# Fitting a helical minibinder to a greasy patch of helix and loop

Exposed tryptophans, leucines and isoleucines give a binder plenty to bury, but few polar side chains to fix its orientation. That is the problem at this site on a bacterial protein of the polyketide cyclase / dehydrase and lipid transport family. The binder has 89 residues in three helices.

Target sequence: MFVTADTEVTVQADPNDLWEYAANPENWTASNPKEHYGLIYFCPENRPAQGVEFHQRERVAGVYADLRGRIVYMEKPNLTVWAGTATYKLLWGLFRFHLPEGGVFKLERTESGTKASHNVYIDFPNSLWGRMLRWIFLNILNGQKAVYDHTYRELVYFKEKLENK

Starting binder: GLEKLKKKLKKFLDSGPPNAKEQAKDIKELKDVFDEYFTEKIKEQKEKIKKAGGEEKEALEKALKLIKLMHKSWMKFFSKLEKKAKAKQ

Predicted complex (target, then binder):
């Protein structure tokens, strides 16, 4: 059972410049400073590349999430596909659960720059436990809006930084 | 109701861990709020069933079964967490 958020912005910058800016984990972390706490790519360059694993510490819908994933497909600078598992921690770690998550970061060249999008999903298992978790996420945590806002702020940050040098 | 659940759960999102005695107390309070919510939902659903007939009544009865299962499952879950918090004392 998916919860999805599809976000996009138009950026007056070259797609290669936008990709290089966003690929820097410090810039990715800074793109949502209230909800991103750190990002590491497990390779010498510390950058996204085909097959590279990553670890991001963040907060989603107010809940601490430890996301571990992999760049499953990349066609630089246009397309970066990631997938992983987020470990959510509530009640000081006593209430923990794991949800598959993934996304597509896409940069499309336009006449005046780039159309940037980040489309993400959270996959709630089709089980009683998955239904219970989804119920909390959507009804208690305002999760649909939270995921959209989290993702959209990333794109807005990149737009502001690349347009206002 | 639902707003009480929201307030209680969100209180713990930004707080650091209290001592073990307070952890068990806070988990018990959250359990009680979930119990109150689902008890009320079960009562509301039973009243809807009394007023319904045909296919609508059958659908409401299936939903009641799920609501009861969720209620029971949340109570078991919070009881286990309460035990975990006490065990750390």
């Amino acid at each position: 059972m998916f919860v999805t958020a599809d976000t996009e912005v138009t950026v007056q910058a070259d797609p290669n410049d936008l990709w290089e800016y966003a690929a820097n984990p410090e810039n990715w972390t800074a793109s949502n400073p209230k909800e991103h706490y750190g990002l590491i790519y497990f390779c010498p360059e510390n950058r996204p590349a085909q097959g590279v694993e990553f670890h991001q510490r963040e907060r989603v819908a107010g809940v601490y999430a430890d996301l571990r994933g992999r760049i499953v497909y990349m066609e630089k600078p246009n397309l970066t596909v990631w997938a992983g598992t987020a470990t959510y921690k509530l009640l000081w770690g006593l209430f923990r659960f794991h949800l598959p998550e993934g996304g597509v970061f896409k940069l499309e060249r336009t006449e005046s720059g780039t159309k940037a999008s980040h489309n993400v999903y959270i996959d709630f298992p089709n089980s009683l436990w998955g239904r219970m978790l989804r119920w909390i996420f959507l009804n208690i945590l305002n999760g649909q809006k939270a995921v959209y806002d989290h993702t959209y702020r990333e794109l807005v940050y990149f737009k502001e930084k690349l347009e206002n040098k | 109701g639902l707003e009480k659940l929201k307030k209680k759960l969100k209180k713990f999102l930004d707080s650091g861990p209290p001592n073990a005695k307070e952890q068990a107390k806070d988990i018990k309070e959250l359990k009680d709020v979930f119990d109150e919510y689902f008890t009320e939902k079960i009562k509301e659903q039973k009243e809807k069933i009394k007023k319904a007939g045909g296919e609508e009544k059958e659908a409401l009865e299936k939903a009641l079964k799920l609501i009861k299962l969720m209620h029971k499952s949340w109570m078991k879950f919070f009881s286990k967490l309460e035990k975990k918090a006490k065990a750390k004392q």

The site combines the target's L90 to F95 segment, mostly loop, with a helical stretch from L128 to L141. All structures and binding outcomes here are computed, and none is measured. Every mutation is in the binder, and each design is compared with the baseline, the best design so far.

## Design 1: L9->F and W74->Y

The variant carrying L9->F and W74->Y is predicted to bind far more tightly than the starting binder. Binder L9 touches only target I140, whereas the larger F9 also reaches L90, I136 and L141. Binder Y74 loses the tryptophan's contact with target F95, keeps M132 and I136, and adds a hydrogen bond to the M132 backbone. Either change could explain the gain, and both enter the baseline.

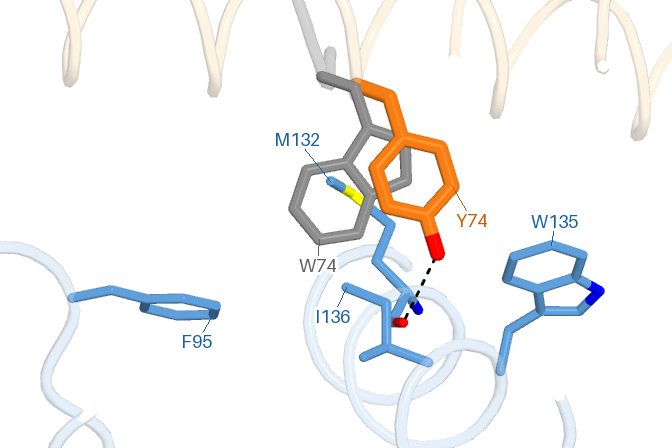
W74->Y beside target F95, M132, W135 and I136, with the old side chain gray, the new one orange and target residues blue. Here and below, any dashes link polar atoms that lie close in one sampled model; some don't hold up in repeat predictions, and the text doesn't count them.

## Design 2: M70->E and K84->R

Here's what M70->E with K84->R does to this binder: it sharply lowers predicted affinity. Binder M70 rests against target W135, while E70 only grazes target L128. Binder R84 preserves the lysine's packing and hydrogen bond with target L94. Trading a greasy contact for a charge is the likelier cause, though the pair leaves this unproven. Neither is kept.

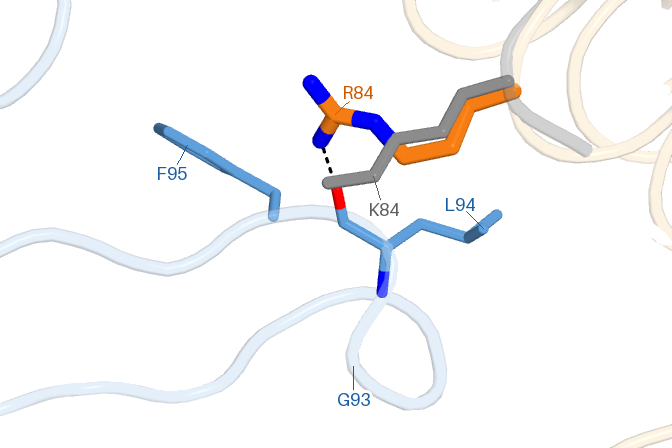
K84->R beside target G93, L94 and F95.

## Design 3: L30->M

Predicted affinity for the L30->M variant goes down. Binder L30 meets target L91, but methionine finds no lasting contact, and binder I27 loses target L91 and L94. Both side chains are hydrophobic, so leucine's branched shape probably fits better. L30 stays.

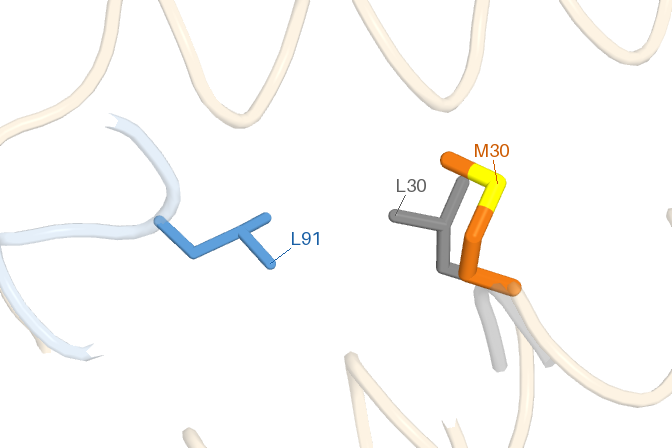
L30->M beside target L91.

## Design 4: P17->E

The modelled complex with the P17->E variant is tighter than the baseline's. Proline and glutamate both lie against target W92 from the binder's loop, so the contacts do not explain the gain. E17 joins the baseline.

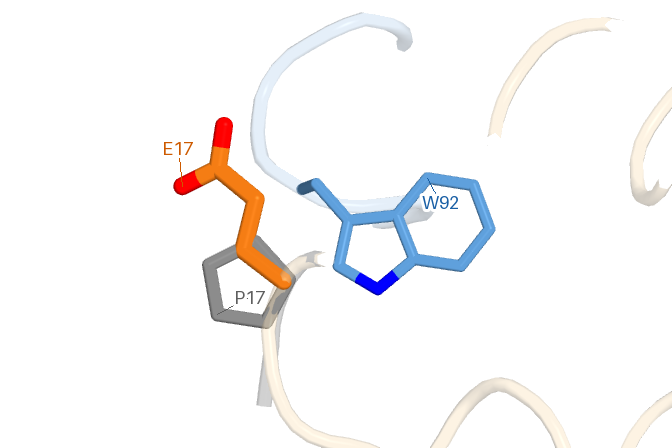
P17->E beside target W92.

## Design 5: Q23->S

Q23->S greatly lowers this binder's predicted affinity. In helix 2, Q23 lies against target W92, while the shorter serine only brushes W92 and L94. Binder D26 and I27 also lose target W92, and I27 loses L94. Glutamine's length seems to support a whole cluster of contacts, and it stays.

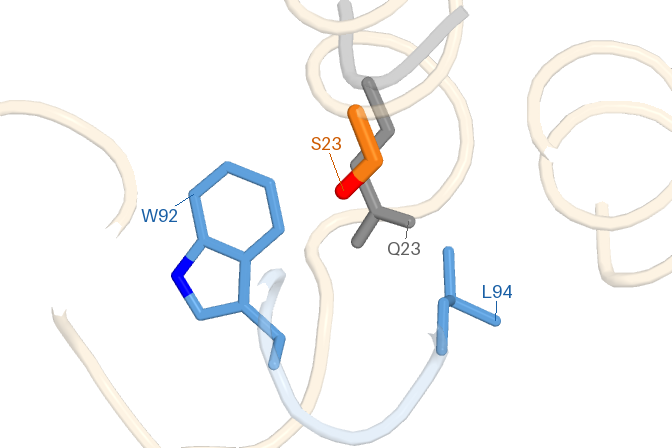
Q23->S beside target W92 and L94.

## Design 6: G16->P

Predicted affinity for the G16->P variant stays about the same. Proline restricts the backbone far more than glycine, yet either loop residue only skims target W92. Binder L13 gains target L90 as binder I27 loses W92. The baseline stands.

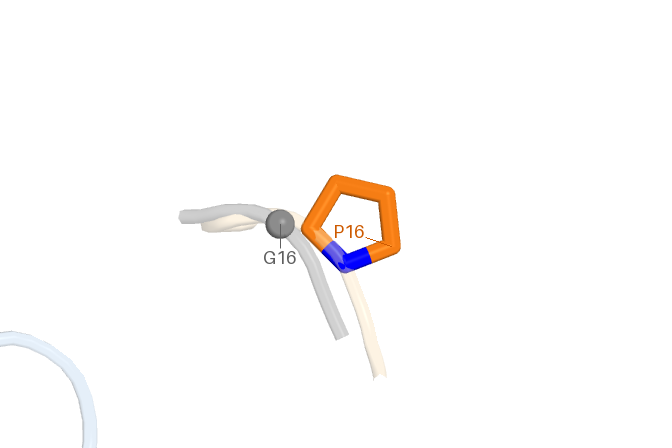
G16->P, with no target residue near enough to draw.

## Design 7: Y74->L

The Y74->L variant is predicted to bind far less tightly than the baseline. Leucine still touches target M132, but loses the hydrogen bond to its backbone and the contact with I136. Binder F34 also loses I136, although binder M70 gains M132. The missing ring, the missing hydroxyl or both could be responsible. Y74 stays.

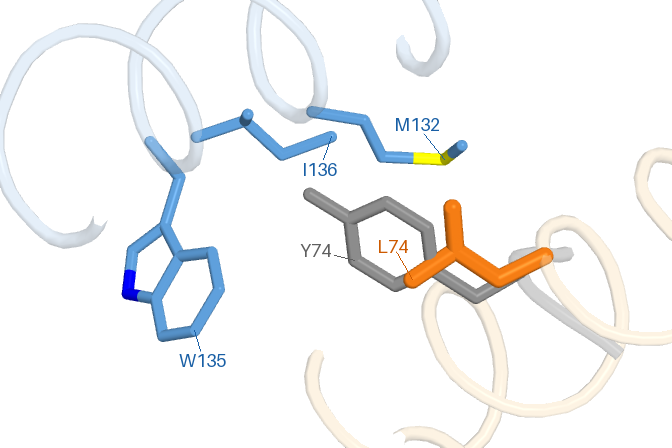
Y74->L beside target M132, W135 and I136.

## Design 8: K84->L

Here's what K84->L does: it leaves predicted affinity about unchanged. Binder K84 packs against target L94 and hydrogen-bonds to its backbone, while leucine hardly reaches it. Binder I27 also loses target L91 and L94. The lysine's bond apparently adds little, perhaps because water competes for it. The mutation is not kept.

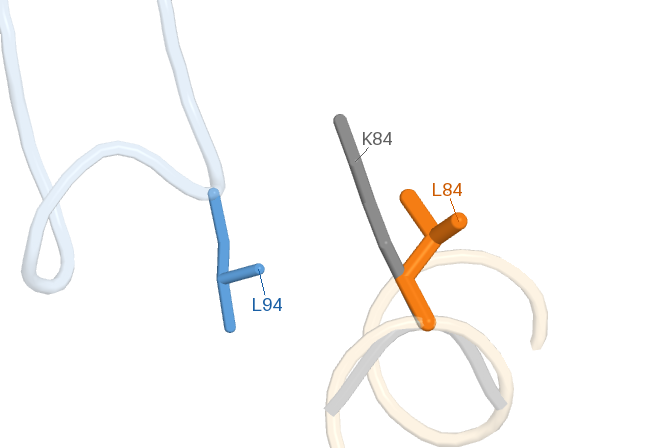
K84->L beside target L94.

## Design 9: S73->G

Predicted affinity for the S73->G variant goes up. In helix 3, S73 sits against target M132, which glycine scarcely touches, and binder L69 loses target L128. Lost contacts do not explain a gain, especially as glycine usually destabilizes helices. Removing a hydroxyl beside a greasy surface may help, but that is conjecture. G73 enters the baseline.

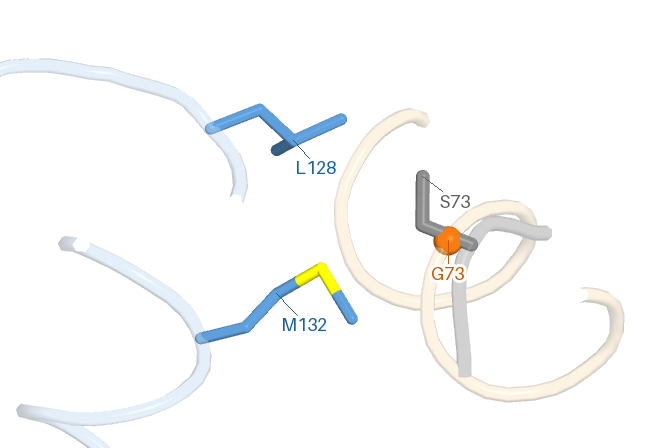
S73->G beside target L128 and M132.

## Design 10: Y74->F

The modelled complex with the Y74->F variant is about as tight as the baseline's. Both rings contact target M132, W135 and I136, but phenylalanine cannot hydrogen-bond to the M132 backbone, and binder F34 loses I136. Together with Y74->L, this suggests that the ring matters more than the hydroxyl. The baseline keeps Y74.

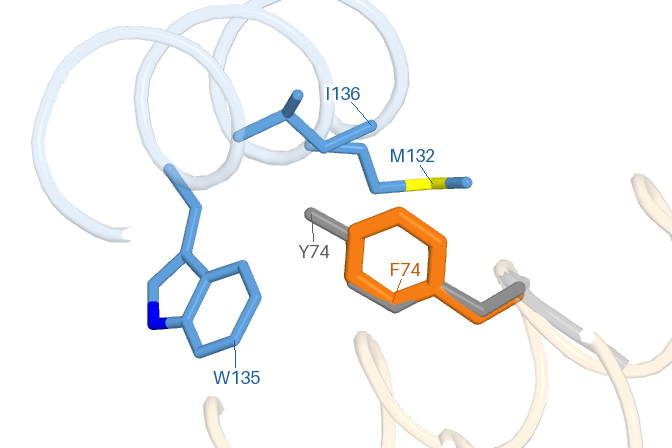
Y74->F beside target M132, W135 and I136.

## Design 11: F34->Y

F34->Y sharply lowers this binder's predicted affinity. From helix 2, F34 nestles against target I136 and I140. The variant cannot be placed reliably on the target, so its contacts are unknown. Burying a hydroxyl between isoleucines without a bonding partner is a plausible cost. F34 stays.

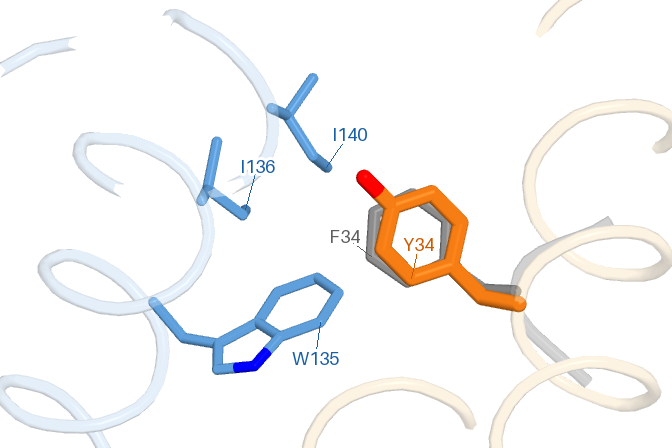
F34->Y laid onto the baseline's pose, beside target W135, I136 and I140.

## Design 12: G16->P

Predicted affinity for G16->P, now on the baseline containing G73, stays about the same. Here binder G16 makes a backbone hydrogen bond with target W92, while proline only grazes that residue. The bond appears dispensable, and the baseline is unchanged.

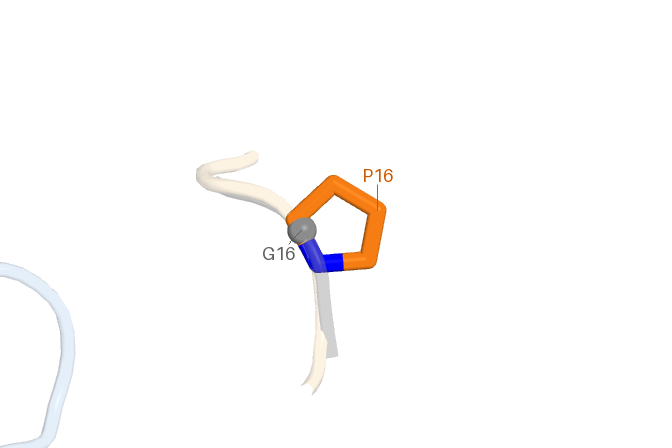
G16->P, with no target residue within drawing range.

## Design 13: V33->L

The V33->L variant is expected to bind about as tightly as the baseline. Neither residue at this helix 2 position holds a contact with the target, so the extra carbon probably has nothing there to bury. Neighboring F34 trades target I140 for W135. V33 stays.

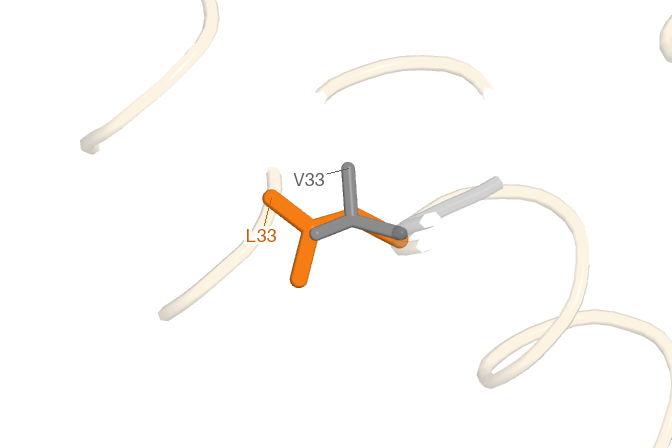
V33->L, with no target residue close enough to show.

## Design 14: L13->N

Here's what L13->N does: it keeps predicted affinity roughly level. In helix 1, leucine's packing against target L90 gives way to a hydrogen bond with the target L91 backbone. Among other shifts, the backbone bond to target W92 passes from binder G16 to F12. Gains and losses may cancel, and L13 stays.

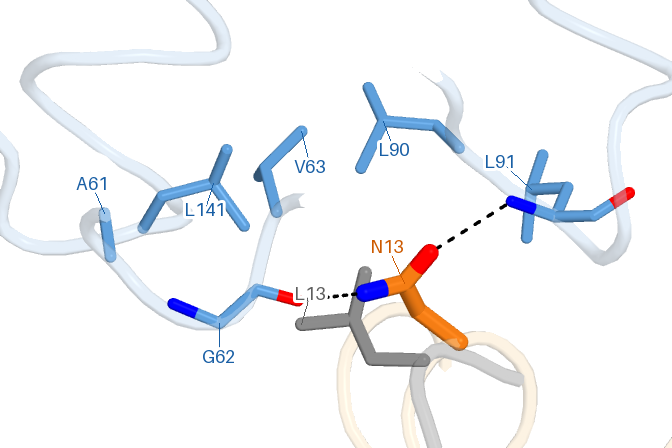
L13->N beside target A61, G62, V63, L90, L91 and L141.

## Design 15: Y37->R

Predicted affinity for the Y37->R variant drops steeply. In helix 2, Y37 leans on target W135, while the variant has no dependable modelled placement. Arginine can stack on tryptophan, but here a flexible, charged chain seems a poor substitute for a ring. Y37 stays.

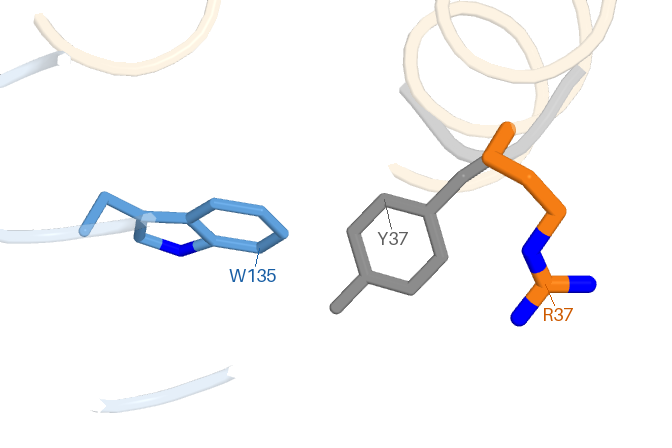
Y37->R laid onto the baseline's pose, beside target W135.

## Design 16: L13->V and N19->P

The modelled complex with L13->V and N19->P is about as tight as the baseline's. Binder V13 touches target G62 instead of L90, and binder loop position 19 has no stable target contact before or after. Position 13 again looks tolerant. Neither mutation is kept.

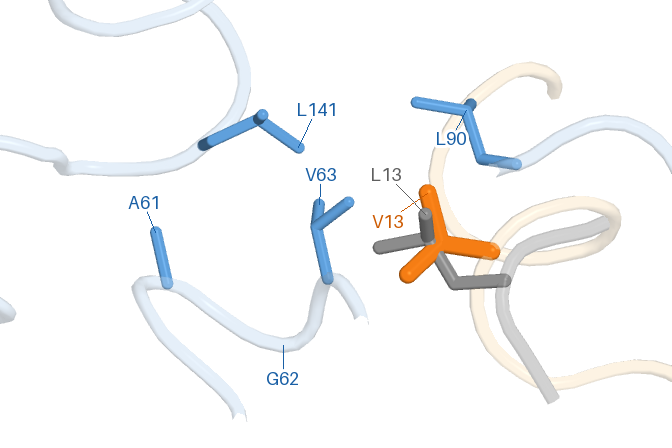
L13->V beside target A61, G62, V63, L90 and L141.

## Design 17: D14->K and Y74->F

Together, D14->K and Y74->F leave predicted affinity about unchanged. The charge reversal in helix 1 involves no persistent target contact. Binder F74 again gives up the hydrogen bond but still covers target M132, W135 and I136, consistent with the ring doing the work. The baseline stands.

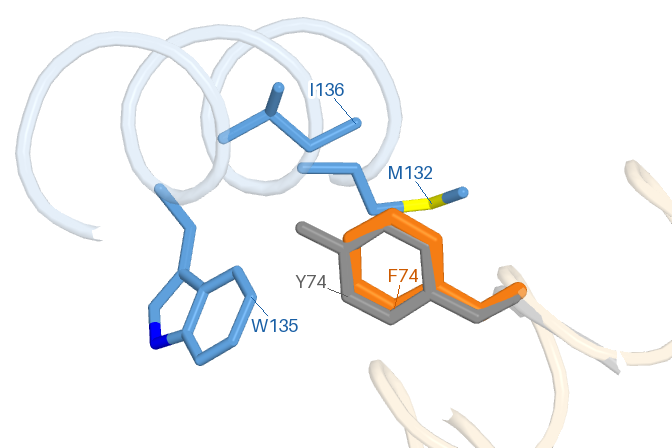
Y74->F beside target M132, W135 and I136.

## Design 18: L81->N

Predicted affinity for the L81->N variant stays about the same. Late in helix 3, asparagine meets target L94 as leucine does, which may explain the tolerance. Among other shifts, binder I27 and L30 lose target L91 while binder F9 gains it. L81 stays.

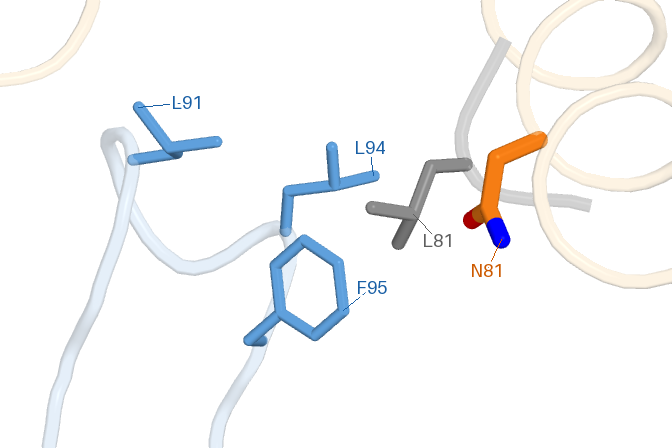
L81->N beside target L91, L94 and F95.

## The final design: L9->F, P17->E, S73->G and W74->Y

Design 9 is the best overall. It is predicted to bind far more tightly than the start, and its interface is modelled with confidence.

Final binder: GLEKLKKKFKKFLDSGEPNAKEQAKDIKELKDVFDEYFTEKIKEQKEKIKKAGGEEKEALEKALKLIKLMHKGYMKFFSKLEKKAKAKQ

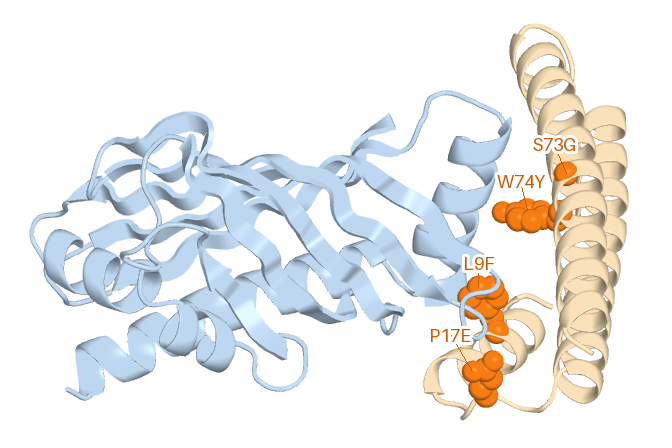
The final complex, with the target pale blue, the binder pale orange and the side chains that differ from the start as orange spheres.

## What this target wants from a binder

Against the target's helical stretch, the predictions favor aromatic binder residues: F34 on target I136 and I140, Y37 on W135, and tyrosine or phenylalanine at 74 across M132, W135 and I136. Binder F9 and M70 also fit this greasy surface, though each is tested only alongside another mutation. Beside target M132, glycine is favored over serine at binder position 73.

Against the target's loop, the predictions favor binder Q23 reaching W92 and branched L30 meeting L91. Glutamate is preferred to proline at binder position 17, for unclear reasons. Binder positions 13, 14, 16, 19, 33 and 81 tolerate the substitutions tried, as does 84 with leucine.

The predictions argue against adding a hydroxyl at binder position 34, replacing the ring at 37 with arginine or at 74 with leucine, shortening Q23 to serine, putting methionine at 30, and combining E70 with R84. Overall, they favor preserving close packing over preserving any one hydrogen bond.